# Designing a minibinder against a lactose/cellobiose PTS IIB subunit

The target was the lactose/cellobiose-specific IIB subunit of a PTS system from Bacillota.

Target sequence: MSKKIKVLVACGSGIVTSTIVQEEIKRIAIENNIDIDIKKSTISEVESKQNEFDVIFTTSNYRNKLETPHLSVFGLVSGINKDKNIEDIIKILKQLSN

Starting binder: SNLMRNRILRILRRIIRIIRKIIQRLNKRVDKLDEDSEEAERIQDIIADLERIFESLVEIYLRLKAQQ

Co-folded model of the target and the binder:
């Protein structure tokens, strides 16, 4: 029985862009047989909410330190290095699911 | 009007593309620098700001496009 990973998607203020990113991450998880529970927040809420989640994906580079593992998914927003971004997402989700 | 909206959408798309190119050039510059250097840190802060601007512009574009 695989562990269900609690995922936070943290975005600036974009509702449409964060929804697109959330759906992409769901698709990536399904394709890799990784069970996730995904929620959204703003960047400003991430420090206060981080302990509720196993991993945080930010839609732009987050340069402050967090205790919870975090990774930029700006490649999903922009297409810049998107394939590498997807590989990194898969890697961190697989690490956490074990 | 549809003509004005389509013109605004084209302008936004062009601005988004320009910012994307700037981010790509800055990423390449950072890749050539010592990651601990003050210059790399300063450029990474600029990149982060540009990424937030990029996300905001894409959001505006998508909302305006959805209004038909």
């Amino acid at each position: 029985m695989s562990k269900k990973i609690k995922v936070l998607v943290a975005c600036g203020s974009g509702i449409v862009t964060s929804t697109i990113v959330q759906e992409e991450i769901k698709r990536i998880a399904i394709e890799n047989n990784i069970d996730i529970d995904i929620k959204k927040s703003t960047i400003s809420e991430v420090e206060s909410k981080q302990n509720e989640f196993d991993v945080i994906f930010t839609t732009s580079n987050y340069r402050n330190k967090l205790e919870t593992p975090h990774l930029s998914v700006f490649g999903l927003v922009s297409g810049i290095n998107k394939d590498k971004n997807i590989e990194d997402i898969i890697k961190i989700l697989k690490q956490l699911s074990n | 009007s549809n003509l004005m909206r389509n013109r605004i959408l084209r302008i936004l798309r062009r601005i988004i593309r320009i910012i994307r190119k700037i981010i790509q050039r800055l990423n390449k510059r950072v890749d050539k620098l010592d990651e601990d250097s003050e210059e790399a840190e300063r450029i990474q802060d600029i990149i982060a700001d540009l990424e937030r601007i990029f996300e905001s512009l894409v959001e505006i574009y998508l909302r305006l496009k959805a209004q038909q």

All structures and binding effects described here were predicted by computation, and none was measured.

## The target's G12–T17 segment and the F74 patch

Round 1 introduced E55→R and E59→M into the binder, and predicted binding weakened sharply. In the parent, meaning the best design so far, E55 hydrogen-bonded to target T59. Binder E59 lay against target G14, I15 and V16, and hydrogen-bonded to T17 and to the backbone of I15, V16 and T17. These last residues begin a helix, where exposed amides generally welcome a carboxylate, which methionine lacks. The variant could not be placed reliably, and the loss could not be divided between its mutations.

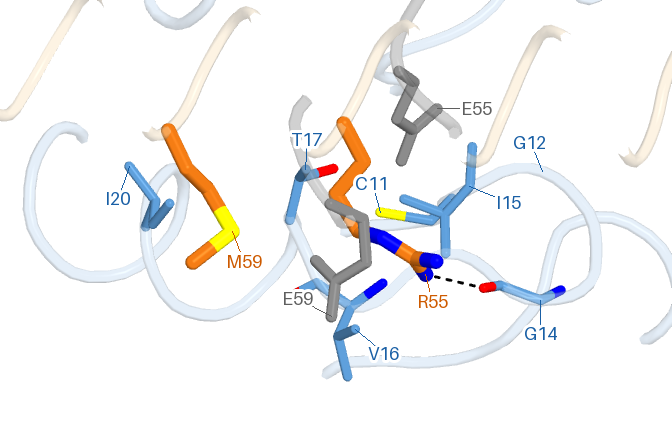
E55→R and E59→M near target C11, G12, G14–T17 and I20, with old side chains in gray, new ones in orange and target residues in blue. The close-ups each come from a single predicted structure, whose polar contacts are dashed; the text counts only contacts that most of the models share.

In round 2, I23→K made a variant that was predicted to be a far weaker binder than the parent. I23, on the binder's first helix, had rested against target F74 and I80. No dependable model of the complex emerged, but a charged lysine was presumably a poor partner for these hydrophobic side chains.

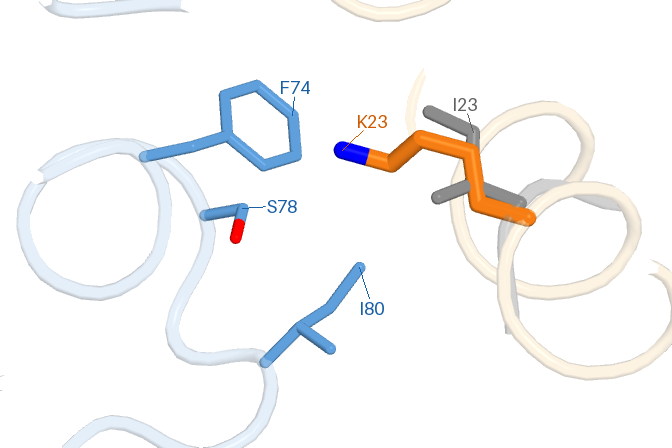
I23→K, laid onto the parent's pose, with target F74, S78 and I80.

Round 3 combined E41→K and E55→Q, and the computed effect on binding was strongly negative. Binder E41 had only grazed target R63, while E55 had bonded to target T59. Lysine might have repelled the arginine, and glutamine removed the charge at position 55. Either could have mattered, and the predicted placement was too uncertain to show new contacts.

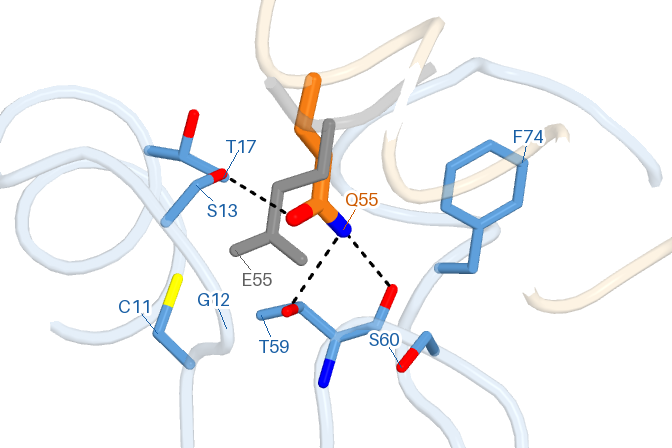
E55→Q among target C11, G12, S13, T17, T59, S60 and F74.

Round 4 tried E51→N, which lost heavily to the parent on predicted affinity. E51, on the second helix with all the positions mutated from here on, had touched target S60 and F74 and hydrogen-bonded to the backbone of N61. The variant found no trustworthy binding position. Asparagine is a methylene shorter than glutamate and may have been unable to span these partners.

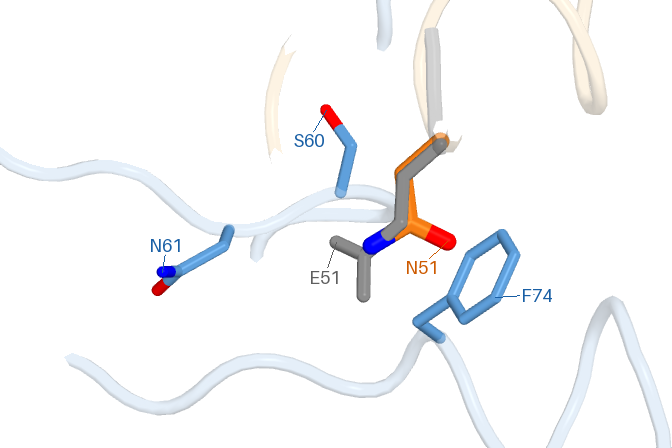
E51→N, laid onto the parent's pose, with target S60, N61 and F74.

Round 5 brought E59→D, and predicted affinity was roughly maintained. Aspartate kept the hydrogen bonds to the backbone of target I15, V16 and T17, though it gave up close contact with I15 and the additional bond to T17. Binder S56 gained a hydrogen bond to target S13. The site apparently accepted either length of acid, and the parent was retained.

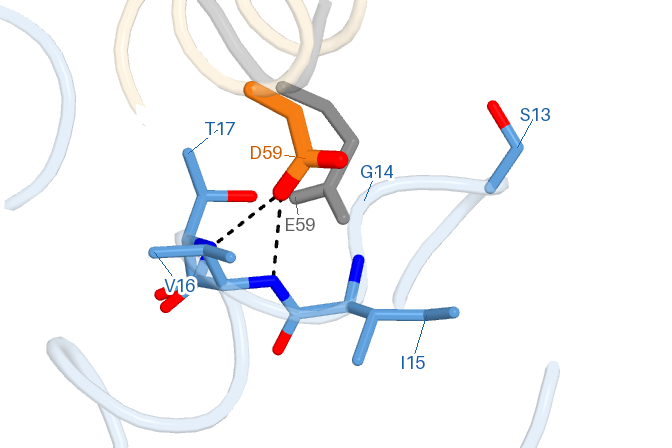
E59→D beside target S13, G14, I15, V16 and T17.

## Target R63, V16 and the S60–N61 loop

Round 6 assessed E41→N, and the computed verdict was beneficial. Where glutamate had barely reached target R63, asparagine formed a hydrogen bond with it. An acid might seem the natural partner for arginine, but a well-placed neutral acceptor was apparently worth more than a loosely engaged charge. This variant became the parent.

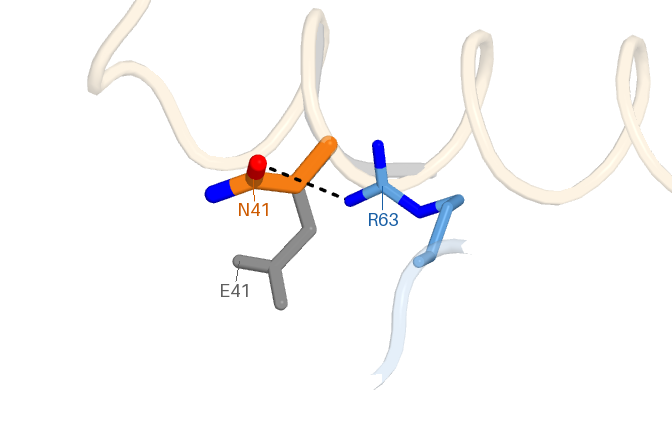
E41→N next to target R63.

When R63→K was introduced into the binder in round 7, predicted binding stayed about the same. The binder's R63, distinct from the target arginine of the same number, only brushed target V16, and lysine did likewise. Exchanging long basic side chains at such a marginal contact probably altered little, and the mutation was not kept.

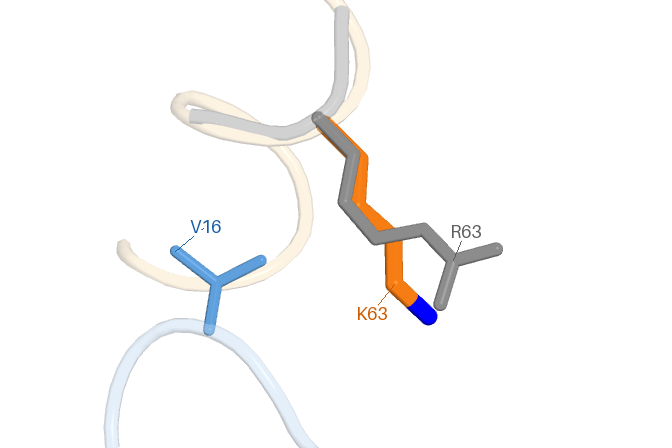
Binder R63→K near target V16.

Round 8 paired E51→Q with E59→D, giving a stronger predicted binder than the parent. Q51 preserved the contacts with target S60 and F74 and the bond to the N61 backbone, while adding close contact and further hydrogen bonding with N61. D59 held its backbone bonds to target I15, V16 and T17, and binder R63 settled against V16.

Glutamine has the reach of glutamate and can also donate hydrogen bonds, which could explain why it fared differently from the shorter asparagine. E59→D had been neutral on the earlier parent, pointing toward Q51 as the source of the gain, although E51→Q was never tried alone. Both mutations were carried forward.

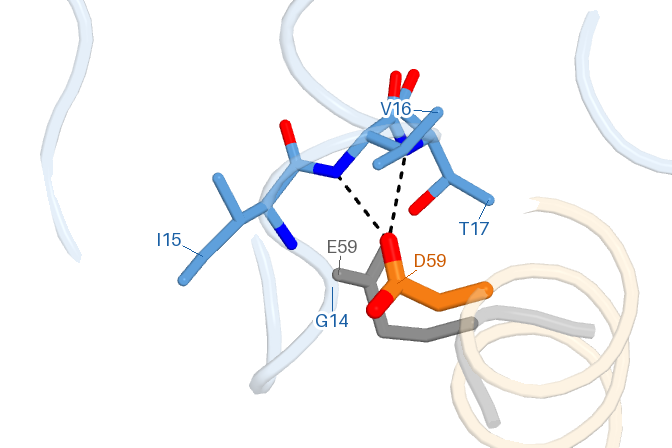
E59→D with target G14, I15, V16 and T17.

In round 9, the joint effect of D45→S and R52→A on predicted binding was negative. Binder D45 had lain against target R63 and formed a salt bridge with it, whereas serine hardly reached it. Binder R52 had skimmed target S60 and N61, and alanine kept only a faint contact with S60. The lost salt bridge was a plausible cost, but the pairing left its share unknown.

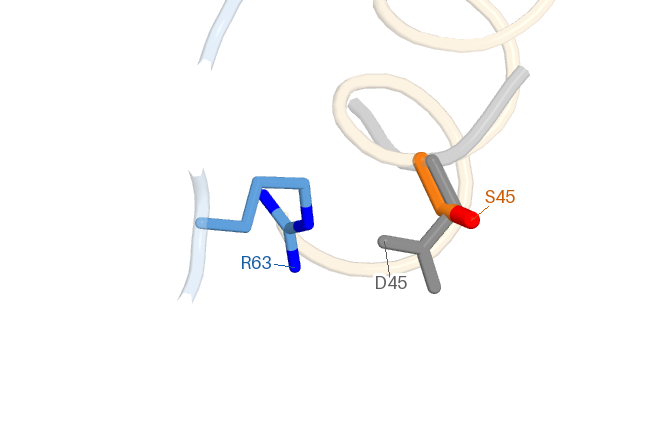
D45→S beside target R63.

Round 10 tested R52→S alone, and the variant lost to the parent on modelled affinity. Arginine's light contact with target S60 and N61 shrank to a light contact with S60. So small a difference did not readily explain the result. The arginine's length or charge may have contributed, which also made R52→A a suspect in the previous round.

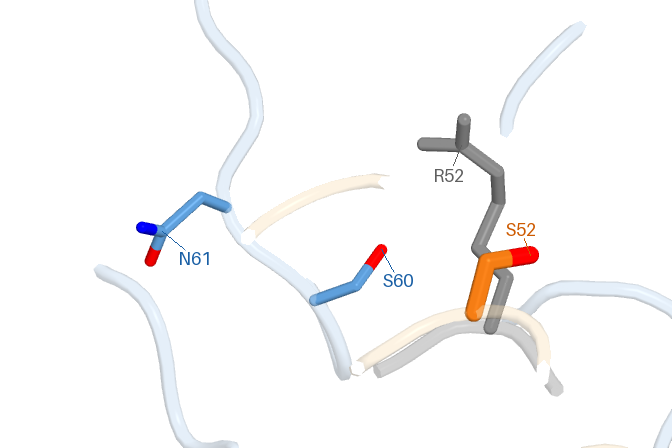
R52→S near target S60 and N61.

Round 11 brought Q44→F and R52→N, and predicted affinity worsened. F44 still leaned on target R63 but could not make glutamine's hydrogen bond. N52 gained a hydrogen bond to target S60, while binder D45 lost close contact with target R63 and binder D59 with target V16. The new bond did not rescue the pair. Every replacement of R52 had accompanied a decline, although here the mutation at position 44 could also have been responsible.

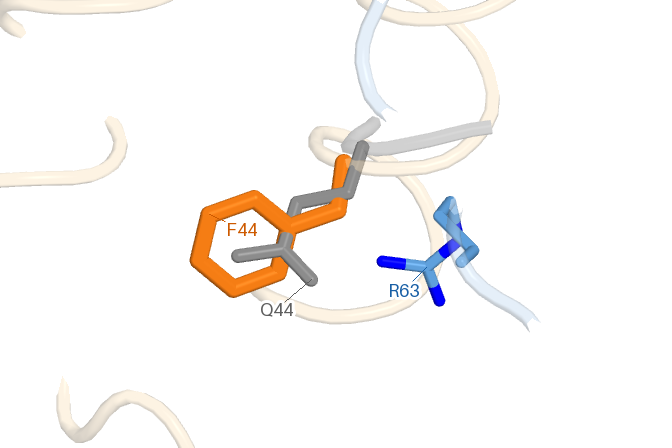
Q44→F against target R63.

## The surface around target T17 and T59

Round 12 assessed E55→Y with D59→Y, and the computed verdict was severely detrimental. In this parent, E55 hydrogen-bonded to target T59 and the backbone of G12. Y55 instead spread across target T17, T59, S60, F74 and V77 and bonded to the T59 backbone. Y59 touched only target I15, abandoning the backbone bonds at the start of the helix.

Binder S56 also lost its bond to target S13, and binder V58 and D45 lost close contact with target T17 and R63, respectively. Broad aromatic contact did not appear to compensate for removing both carboxylates from their polar partners.

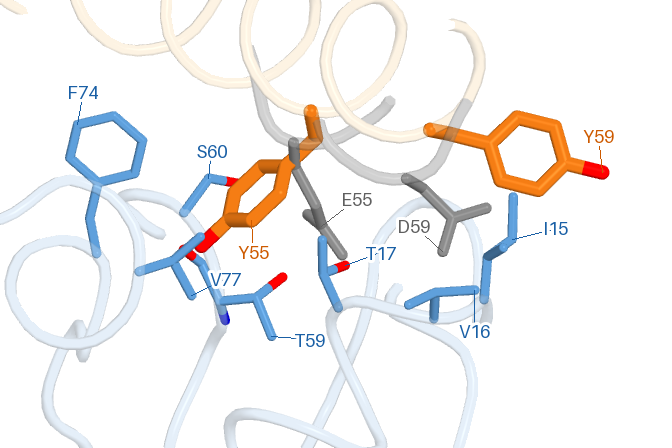
E55→Y and D59→Y with target I15, V16, T17, T59, S60, F74 and V77.

When Q51→K and F54→L were introduced in round 13, predicted binding fell steeply. Q51 had engaged target S60, N61 and F74, and binder F54 had nestled against target F74, V77 and S78. Lysine cannot accept hydrogen bonds as glutamine does, and leucine offers less surface than an aromatic ring. With no credible model of the bound variant, both explanations remained conjecture.

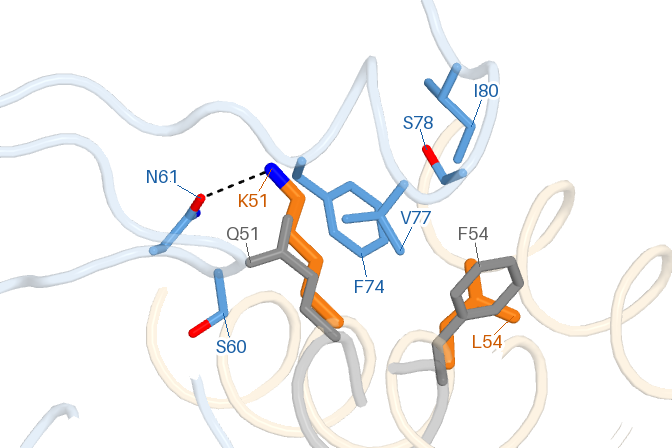
Q51→K and F54→L with target S60, N61, F74, V77, S78 and I80.

The E55→D variant of round 14 was a much weaker predicted binder than the parent. Aspartate still bonded to target T59, added a bond to T17 and touched V77, but lost the bond to the G12 backbone. Binder D59 also slipped from its close contact with target T17. Because this lone mutation preserved charge, it suggested that position 55 needed glutamate's reach. The same shortening had been tolerated at position 59, so a conservative substitution had to be judged at its own site.

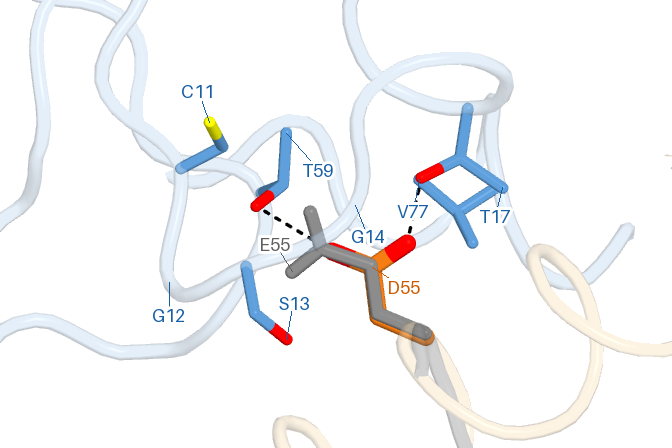
E55→D among target C11, G12, S13, G14, T17, T59 and V77.

In round 15, the predicted effect of S56→T on binding was essentially neutral. Both side chains hydrogen-bonded to target S13. The hydroxyl group survived and the extra methyl seemed to add nothing, so the parent kept its serine.

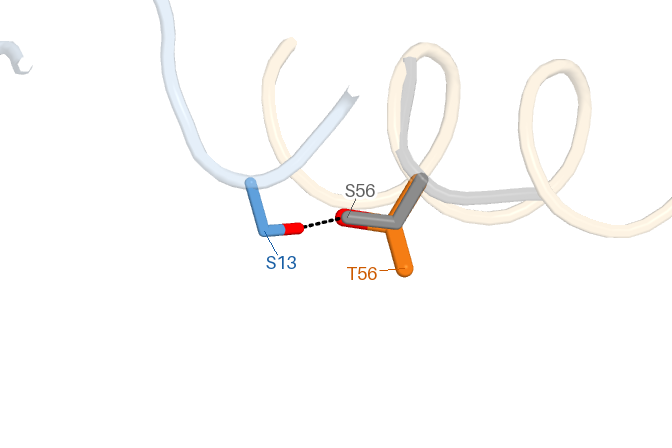
S56→T next to target S13.

Round 16 combined E55→D with L62→F, and the variant trailed far behind the parent on predicted affinity. E55 had bonded to target G12 and T59, and binder L62 had rested on target V16. The variant's position on the target could not be established. Since E55→D had caused a large decline alone, this round said little about phenylalanine at position 62.

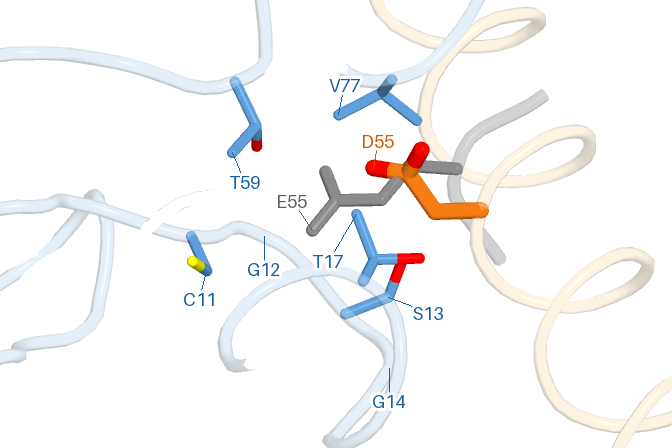
E55→D with target C11–G14, T17, T59 and V77.

## Between target N61 and R63

Round 17 brought A48→V, and predicted affinity improved. Alanine had made only glancing contact with target S60, N61 and R63, whereas valine fitted against N61 and R63. Binder R52 gained contact with target I43 and a hydrogen bond to S60, although binder D45 lost close contact with target R63 and binder D59 with target V16. The larger side chain probably filled spare room and may have helped position R52. The mutation was kept.

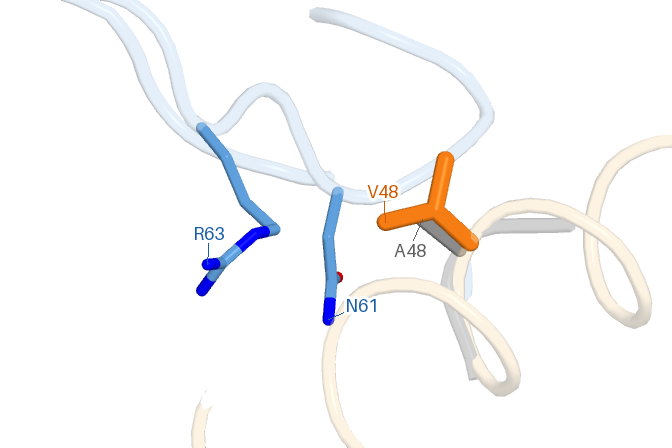
A48→V against target N61 and R63.

## The interface as a whole

The round 17 variant was the best design overall, carrying E41→N, A48→V, E51→Q and E59→D. It was predicted to bind far better than the starting design, with a confidently modelled interface.

Final binder: SNLMRNRILRILRRIIRIIRKIIQRLNKRVDKLDEDSEEANRIQDIIVDLQRIFESLVDIYLRLKAQQ

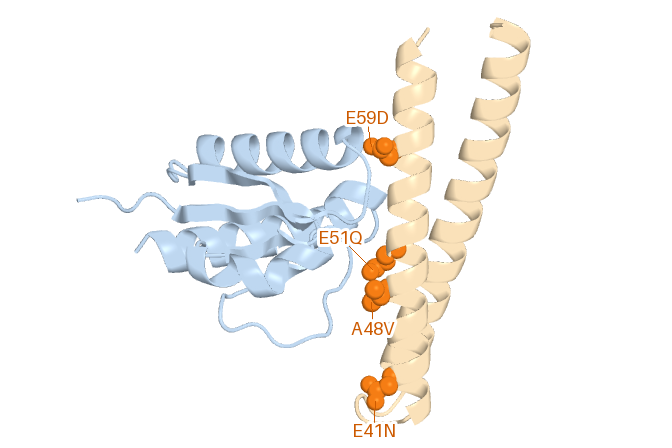
The final complex, with the target in pale blue, the binder in pale orange and the side chains that differ from the start as orange spheres.

The predictions favored two acids facing the target's G12–T17 segment. Binder position 55 called for glutamate, which in the final model bonded to target T59 and the backbone of G12 and S13. Every variant that replaced it fared far worse, although only aspartate was tested alone. Position 59 accepted aspartate or glutamate against the backbone of target I15–T17, while variants with methionine or tyrosine there, each also altered at position 55, did badly.

The models also favored hydrophobic cover, with binder I23 on target F74 and I80, binder F54 on target F74, V77 and S78, and binder V58 and L62 on target T17 and V16. Binder R20 and Q24, never mutated, added contact with target I80, and R20 bonded to the S78 backbone. Around target S60 and N61, the preferred binder residues were a long polar glutamine at 51, a compact valine at 48 and arginine at 52. Target R63 was best served by hydrogen bonds from binder N41 and Q44 and a salt bridge from D45.

Binder positions 56 and 63 tolerated the conservative exchanges tried. The predictions argued most clearly against putting lysine at position 23, shortening the side chains at 51 or 55, and trading the arginine at 52 for a small residue.